Engineer: The target is a DUF5082 domain-containing protein from Staphylococcus, possibly just one domain of it: MTKEVDEYNHLIKDKQEQVEDLMSEIKQVENLIDEYEDLIHQTEHFNNHLIDRYYDSRMFSAIEENTRAYHSAQHKLMGELSAQQSDIEQSIRQTNDDIDDLERKRNISLQIERERG

The starting design is a 94-residue minibinder: DDDDEDEDDAEDKIYKIVKKKVKKVVKRLKKQGFSPKEIIKLLKSQVKQIVKQFKDDGGDDDDDDFDDLLDNDGNGEELIQDFVQQFLPLFLLQ

Predicted structure:
């Protein structure tokens, strides 16, 4: 009985540490998303400026092609980062649910011990 | 209209050279673990070095032709700066 409650406490502590690690990971992803959003905003303005600057140039098609490649690359990257953020959020929610389940099981073990006392 | 052909050849050569050089530099800095902000800061401060590398690295040291491309129009350095600034974020995202 006491050994079983100690095992639940150990498992709960391990899961709480896992949540702390996941929270650190999601913070790192959020910071990276913020950095790329700043870059994306500035780059879109600059590419529009280049389109205006070179519209009469034979380089216009190259400038436009690079602008399209940039849009494709930024959509892919931000999609990957958003998916990573969502996956970490889901892992946090699942780990918290696991903690709730373990706490429930620990409480049941404590109640059984009291009833048999 | 020969001027159009000559100008387009020069711009196309500059574009291709700049694209190749910026791609290499960005890949190297990413492998070294620099963040996007750090890479942008470094490359903006290094535009002149990048231009210099294009002159030195102009395939088998054909310096006269490449220098002519940069000086002939009077806009060569500005063109390189514009291409570097467009390519930099493109390759950072890849």
């Amino acid at each position: 009985m006491t050994k079983e409650v100690d095992e639940y406490n150990h498992l709960i502590k391990d899961k709480q540490e896992q949540v702390e690690d996941l929270m650190s990971e999601i913070k790192q992803v959020e910071n990276l998303i913020d950095e790329y959003e700043d870059l994306i905003h500035q780059t879109e303005h600059f590419n529009n400026h280049l389109i205006d600057r070179y519209y009469d140039s034979r380089m216009f098609s190259a400038i436009e092609e690079n602008t399209r490649a940039y849009h494709s690359a930024q959509h892919k990257l931000m999609g990957e980062l958003s998916a990573q953020q969502s996956d970490i959020e889901q892992s946090i929610r699942q780990t918290n649910d696991d903690i709730d389940d373990l706490e429930r099981k620990r409480n049941i073990s404590l109640q059984i011990e009291r009833e048999r006392g | 209209d020969d001027d159009d052909e000559d100008e387009d050849d020069a711009e196309d050569k500059i574009y291709k050279i700049v694209k190749k050089k910026v791609k290499k530099v960005v890949k190297r800095l990413k492998k070294q673990g620099f963040s996007p902000k750090e890479i942008i800061k470094l490359l903006k401060s290094q535009v002149k070095q990048i231009v210099k590398q294009f002159k030195d690295d102009g395939g088998d040291d054909d310096d006269d032709d490449f220098d002519d491309l940069l000086d002939n129009d009077g806009n060569g350095e500005e063109l390189i700066q514009d291409f570097v600034q467009q390519f930099l974020p493109l390759f950072l995202l890849q």

Where do they meet?

Analyst: On a largely helical face of the target. Binder helix 4 runs from target R53 and Y54, past N47 and N66, to Y36, Y70 and L77. Binder helix 1 lies by target R58 and M59, and helix 2 by target E35 and L39. All structures and outcomes here are computed rather than measured, reflecting how a model rates each variant's interface.

Engineer: Binder L79, in helix 4, rests against target Y54. Should L79->M be considered a downgrade from the parent sequence, our best design so far?

Analyst: No, it is predicted to be essentially a lateral move, so L79 stays. Methionine only grazes Y54, which suggests that close packing here contributes little.

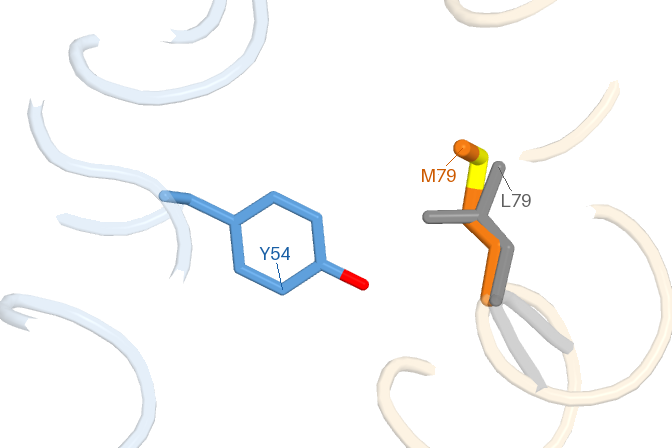
L79->M beside target Y54, with the old side chain gray, the new one orange and the target's residues blue. Dashes in these pictures mark polar contacts in a single prediction; the text goes by what most predictions agree on, which may be fewer bonds.

Engineer: Next door, binder E78 lies against target R53 and forms a salt bridge with it. Does E78->P bring stronger predicted binding?

Analyst: No, predicted binding weakens. Proline makes no lasting contact with the target. It removes the charge and also lacks the backbone NH that a helix uses for hydrogen bonding, so either change could be responsible.

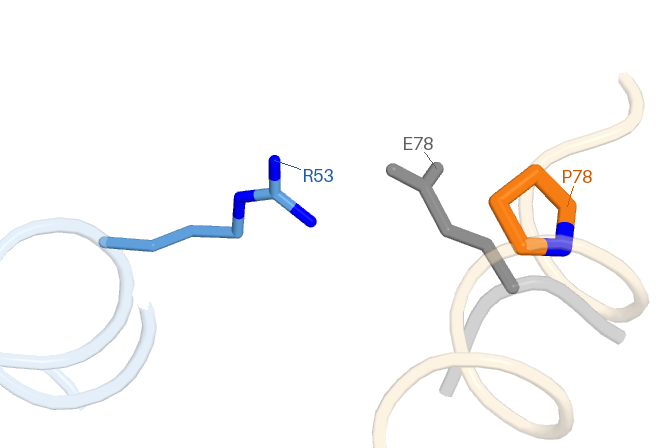
E78->P beside target R53.

Engineer: Binder Q85, in helix 4, leans on target F46. Describe the change in predicted affinity from Q85->L.

Analyst: Predicted affinity holds steady. Leucine meets the same ring, and a more hydrophobic partner for F46 apparently adds little to what glutamine's methylene groups supply.

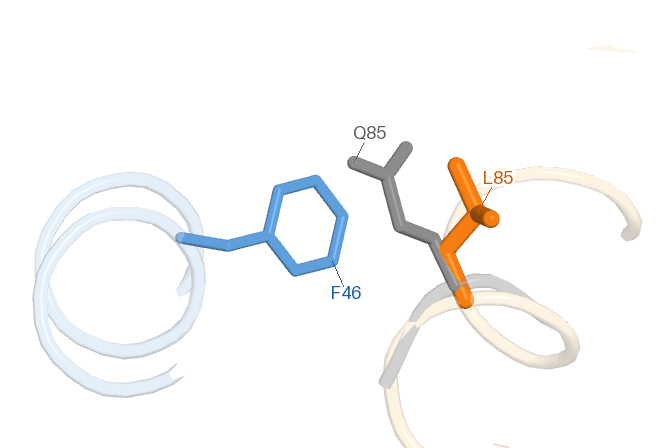
Q85->L next to target F46.

Engineer: Binder D82, also in helix 4, touches target L50 and Y54, with a salt bridge to R53 and a hydrogen bond to Y54. Is D82->W a downgrade?

Analyst: Yes, a large predicted downgrade, and the model cannot place the binder with confidence. A small carboxylate can serve the arginine and the tyrosine hydroxyl together. Tryptophan cannot, and it may also be too bulky.

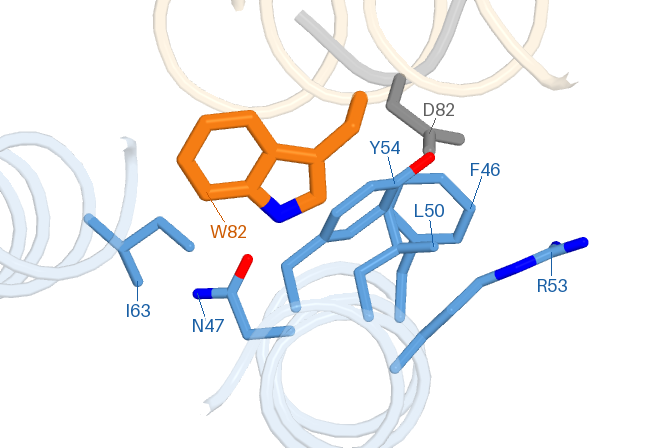
D82->W among target F46, N47, L50, R53, Y54 and I63.

Engineer: Binder F87, in helix 4, lies against target N66. Does F87->E strengthen predicted binding?

Analyst: No, predicted binding weakens sharply. Glutamate hydrogen-bonds to N66, while binder Y15 loses its contact with target A62. The ring may help hold the binder's helices together, a role that a charged side chain would fill poorly.

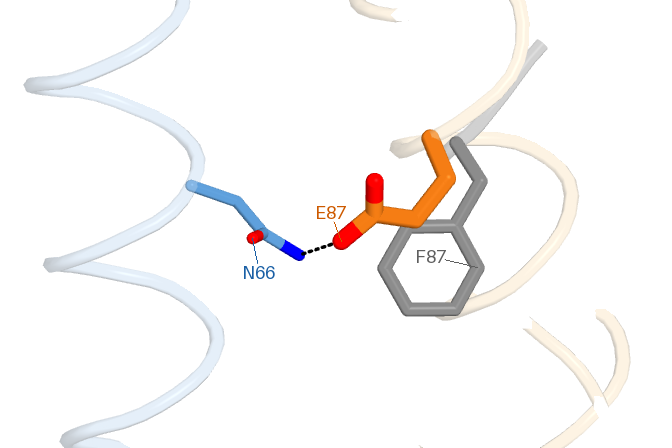
F87->E beside target N66.

Engineer: Binder F83, in helix 4, contacts target M59. What happens to predicted affinity with F83->S?

Analyst: It stays about level, so the parent sequence is unchanged. Serine has no stable target contact, and the surroundings adjust. Binder Y15, K19 and L79 gain contacts with target I63, N66 and M59 respectively, while binder I40, E78 and Q86 lose packing against target L39, R53 and I63. The ring seems dispensable, perhaps because these shifts offset one another.

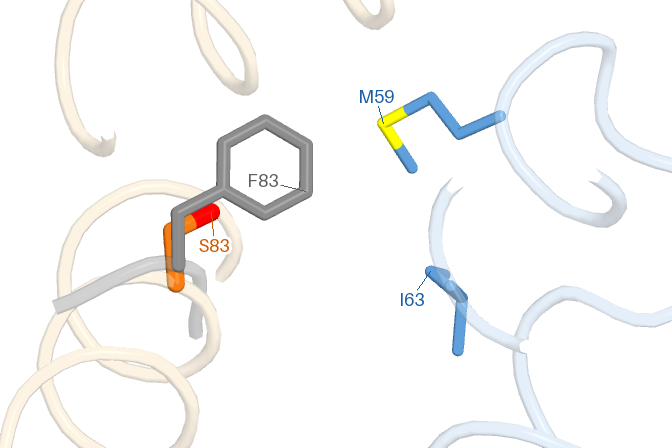
F83->S with target M59 and I63.

Engineer: Back at binder F87, whose ring meets target N66, should F87->D count as a downgrade?

Analyst: Yes, the predicted downgrade is severe, with no reliable placement of the binder. Both acidic replacements fare badly, which fits a need for hydrophobic bulk, though they cannot separate losing the ring from adding a charge.

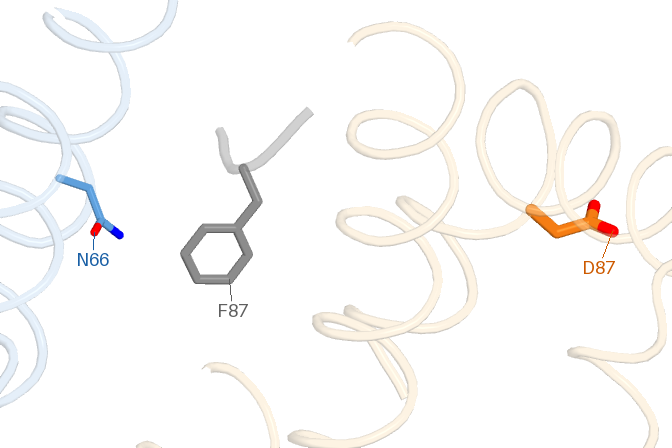
F87->D laid onto the earlier design's pose, beside target N66.

Engineer: Binder L93, near the end of helix 4, nestles among target Y36, Y70, A73, Q74 and L77. Is L93->W expected to bind more strongly than the parent sequence?

Analyst: No, it is expected to bind far more weakly. Tryptophan keeps those neighbors and adds target L39, I40 and M78, and binder F83 reaches target Y54. But binder D8 loses its salt bridge to target R58, and binder Q86 its packing on target I63. The larger ring may wedge into a space suited to leucine and shift the rest of the interface.

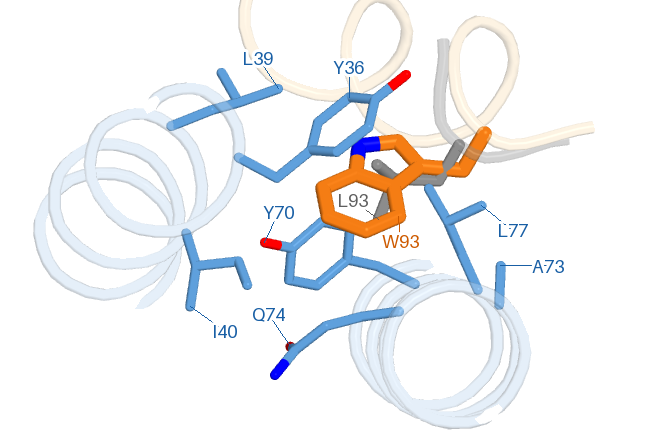
L93->W among target Y36, L39, I40, Y70, A73, Q74 and L77.

Engineer: Binder Q86, in helix 4, hydrogen-bonds to target N47, N66, T67 and the backbone of I63, and packs against L50, I63 and N66. How does predicted affinity respond to Q86->D?

Analyst: It falls steeply, and the modelled arrangement becomes uncertain. Glutamine's amide both donates and accepts hydrogen bonds. Aspartate is shorter, only accepts, and would probably bury a charge near a backbone carbonyl.

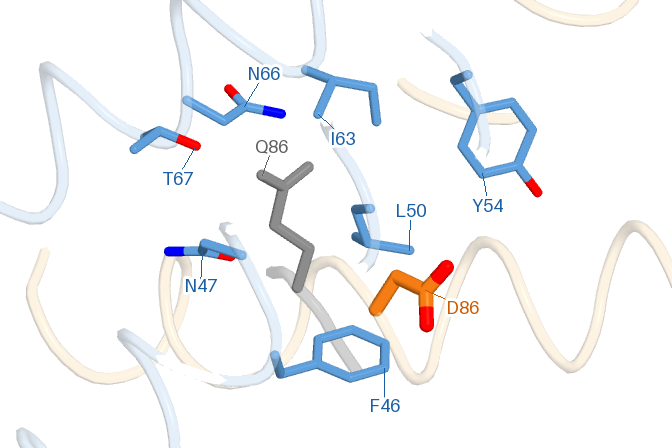
Q86->D laid onto the earlier design's pose, with target N47, L50, I63, N66 and T67.

Engineer: Binder F83 still sits against target M59. Is F83->L a step down?

Analyst: No, it is a predicted upgrade, and L83 enters the parent sequence. Leucine only brushes target I63 and N66, so direct contacts do not explain the gain. Since serine is neutral here, leucine may relieve crowding by the ring while keeping hydrophobic packing and helix stability that serine gives up.

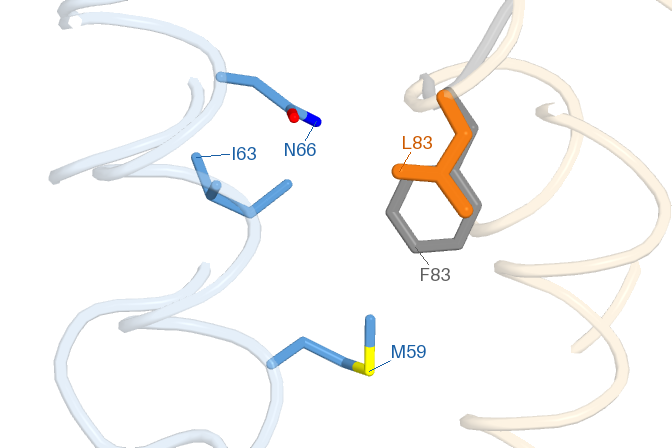
F83->L with target M59, I63 and N66.

Engineer: In this new parent sequence, binder Q86 retains its hydrogen bonds to target N47, N66, T67 and the I63 backbone. Does Q86->N improve predicted binding?

Analyst: No, predicted binding is much weaker. Asparagine still touches target L50 and bonds to N66, but the bonds to N47, T67 and I63 vanish. Binder Y15 moves its hydrogen bond from target N66 to the A62 backbone, and binder L90 leaves target Y70. The same amide on a side chain one methylene shorter apparently cannot span the site.

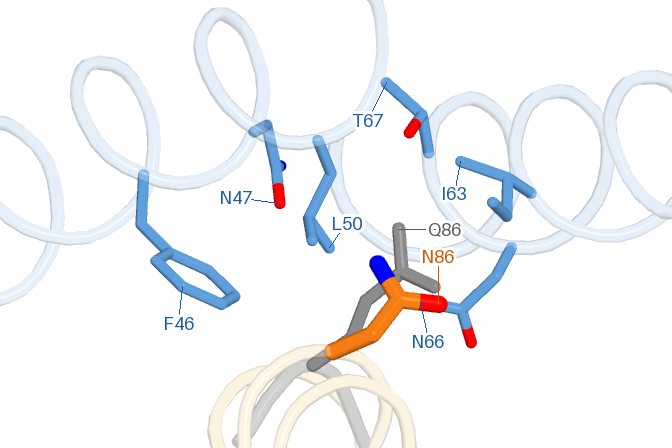
Q86->N among target F46, N47, L50, I63, N66 and T67.

Engineer: Binder L90, in helix 4, covers target N66, A69 and Y70. Describe the effect of L90->I on predicted affinity.

Analyst: It is essentially unchanged. Isoleucine covers the same residues, and binder Y15 gains packing against target N66. This patch seems to accept either branching pattern at this size.

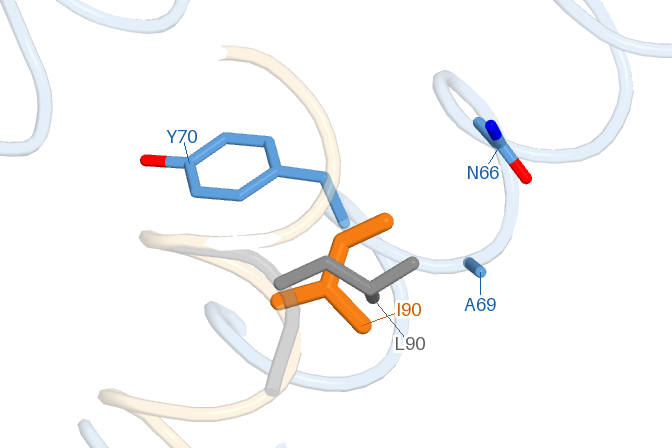
L90->I against target N66, A69 and Y70.

Engineer: Binder D4 sits in a loop, with no consistent target contact. Should D4->N be considered a downgrade?

Analyst: No, the prediction is a lateral move. Asparagine just reaches target R58, and binder P89 picks up target L39. The charge probably matters little this far out on the edge.

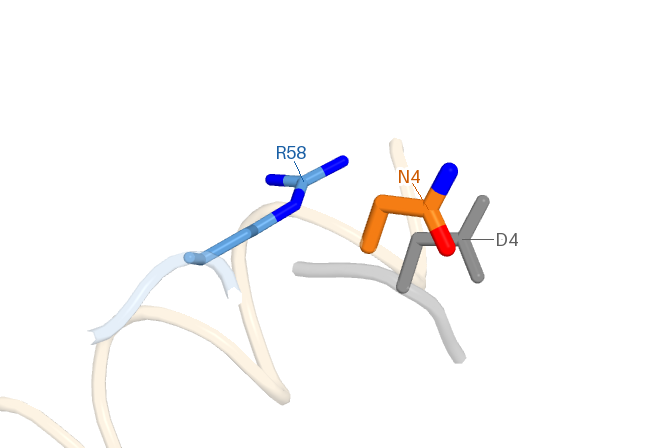
D4->N near target R58.

Engineer: Binder I40, in helix 2, now rests on target Y36 and L39. Does I40->Y give stronger modelled binding?

Analyst: No, modelled binding roughly matches the parent sequence. Tyrosine keeps target L39 and trades Y36 for Q42, while binder Y15 and L92 gain packing on target N66 and L39 respectively. There seems to be room for a ring, but no reward for one.

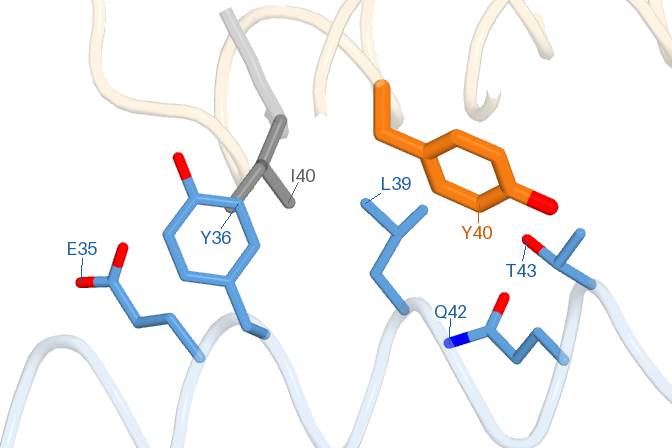
I40->Y with target E35, Y36, L39, Q42 and T43.

Engineer: Binder E78 still forms its salt bridge with target R53. What does E78->Q do to predicted affinity?

Analyst: Predicted affinity holds steady. Glutamine only skims target R53 and Y54, and binder D82 gains packing against R53. This salt bridge therefore looks optional, which suggests that proline's cost comes mainly from its effect on the backbone.

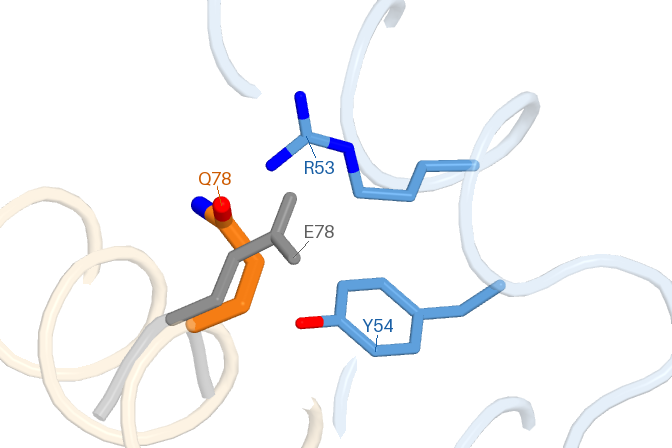
E78->Q beside target R53 and Y54.

Engineer: Binder K37, in helix 2, makes only glancing contact with target L32 in the parent sequence. Is K37->L a downgrade?

Analyst: No, it is a predicted upgrade, and the mutation is carried forward. Leucine settles against target E35 and Y36. Binder K41 gains a salt bridge to target E35, and binder K44 a hydrogen bond to target Q42. A nonpolar side chain may seat helix 2 better, bringing those lysines within reach of partners.

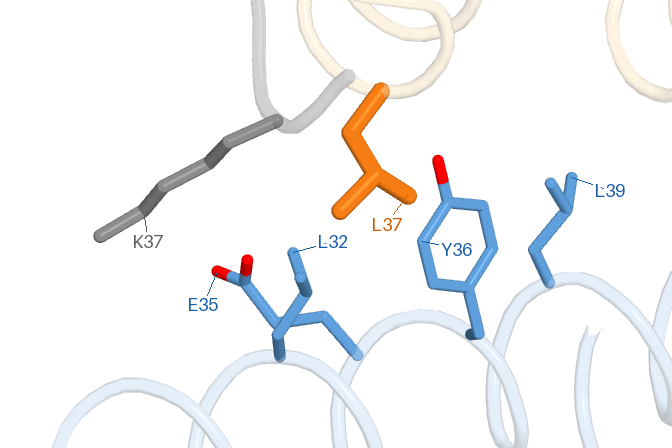
K37->L with target L32, E35, Y36 and L39.

Engineer: Binder Q86 continues to link target N47, N66, T67 and the I63 backbone. Does Q86->Y bring stronger predicted binding?

Analyst: No, predicted binding weakens greatly. Tyrosine packs against target N47, L50, I63 and N66 and hydrogen-bonds to T67 and the backbones of I63 and T67. Binder D9 also gains a salt bridge to target R58, and binder E11 a hydrogen bond to target S57. Yet the bonds from position 86 to N47 and N66 are gone. Taken with aspartate and asparagine, this suggests the site needs both glutamine's length and its amide.

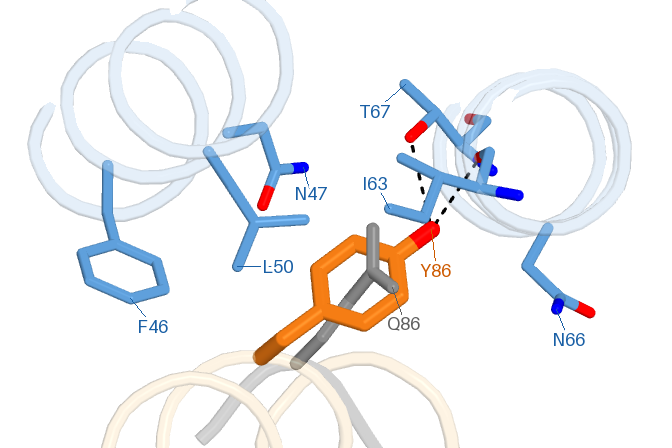
Q86->Y among target F46, N47, L50, I63, N66 and T67.

Engineer: Binder D8, in helix 1, lies against target R58 and pairs with its charge. Describe the change in predicted affinity from D8->E.

Analyst: There is essentially none, so D8 stays. Glutamate keeps the salt bridge without the packing, and the flexible arginine can presumably meet an acid of either length.

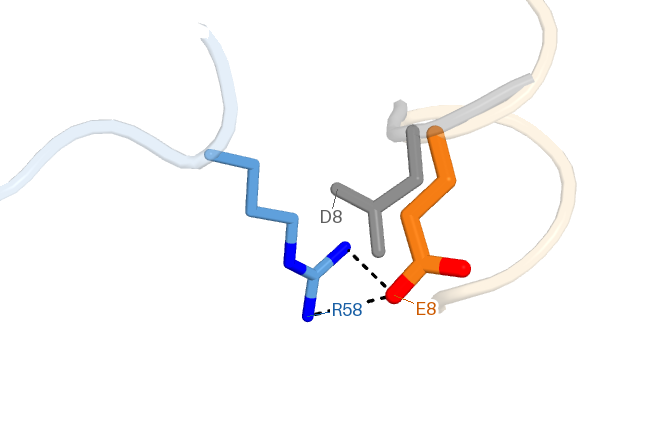
D8->E beside target R58.

Engineer: Which design comes out best overall?

Analyst: The one carrying F83->L + K37->L. It is predicted to bind far better than the starting design, and its interface is modelled with confidence. Its sequence is: DDDDEDEDDAEDKIYKIVKKKVKKVVKRLKKQGFSPLEIIKLLKSQVKQIVKQFKDDGGDDDDDDFDDLLDNDGNGEELIQDLVQQFLPLFLLQ

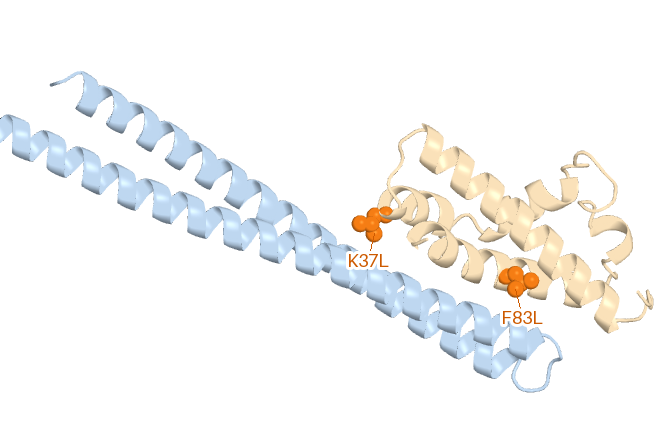
The whole final complex, with the target pale blue, the binder pale orange and the side chains from F83->L + K37->L as orange spheres.

Engineer: So what does this target want from a binder?

Analyst: The predictions favor an interface carried by binder helix 4. They call for glutamine at 86 to link target N47, N66, T67 and the I63 backbone, aspartate at 82 for target R53 and Y54, and a leucine-sized side chain at 93 among target Y36, Y70 and L77. They also favor keeping binder F87, with leucine at 83 and another at 37 in helix 2, against target E35 and Y36.

Binder positions 4, 8, 40, 79, 85 and 90 tolerate the one replacement tried at each, and 78 accepts glutamine. The predictions argue against tryptophan at 82 or 93, acids at 87, proline at 78, and shorter or aromatic replacements at 86. On this surface, they reward a side chain that fits over one that merely touches more of the target.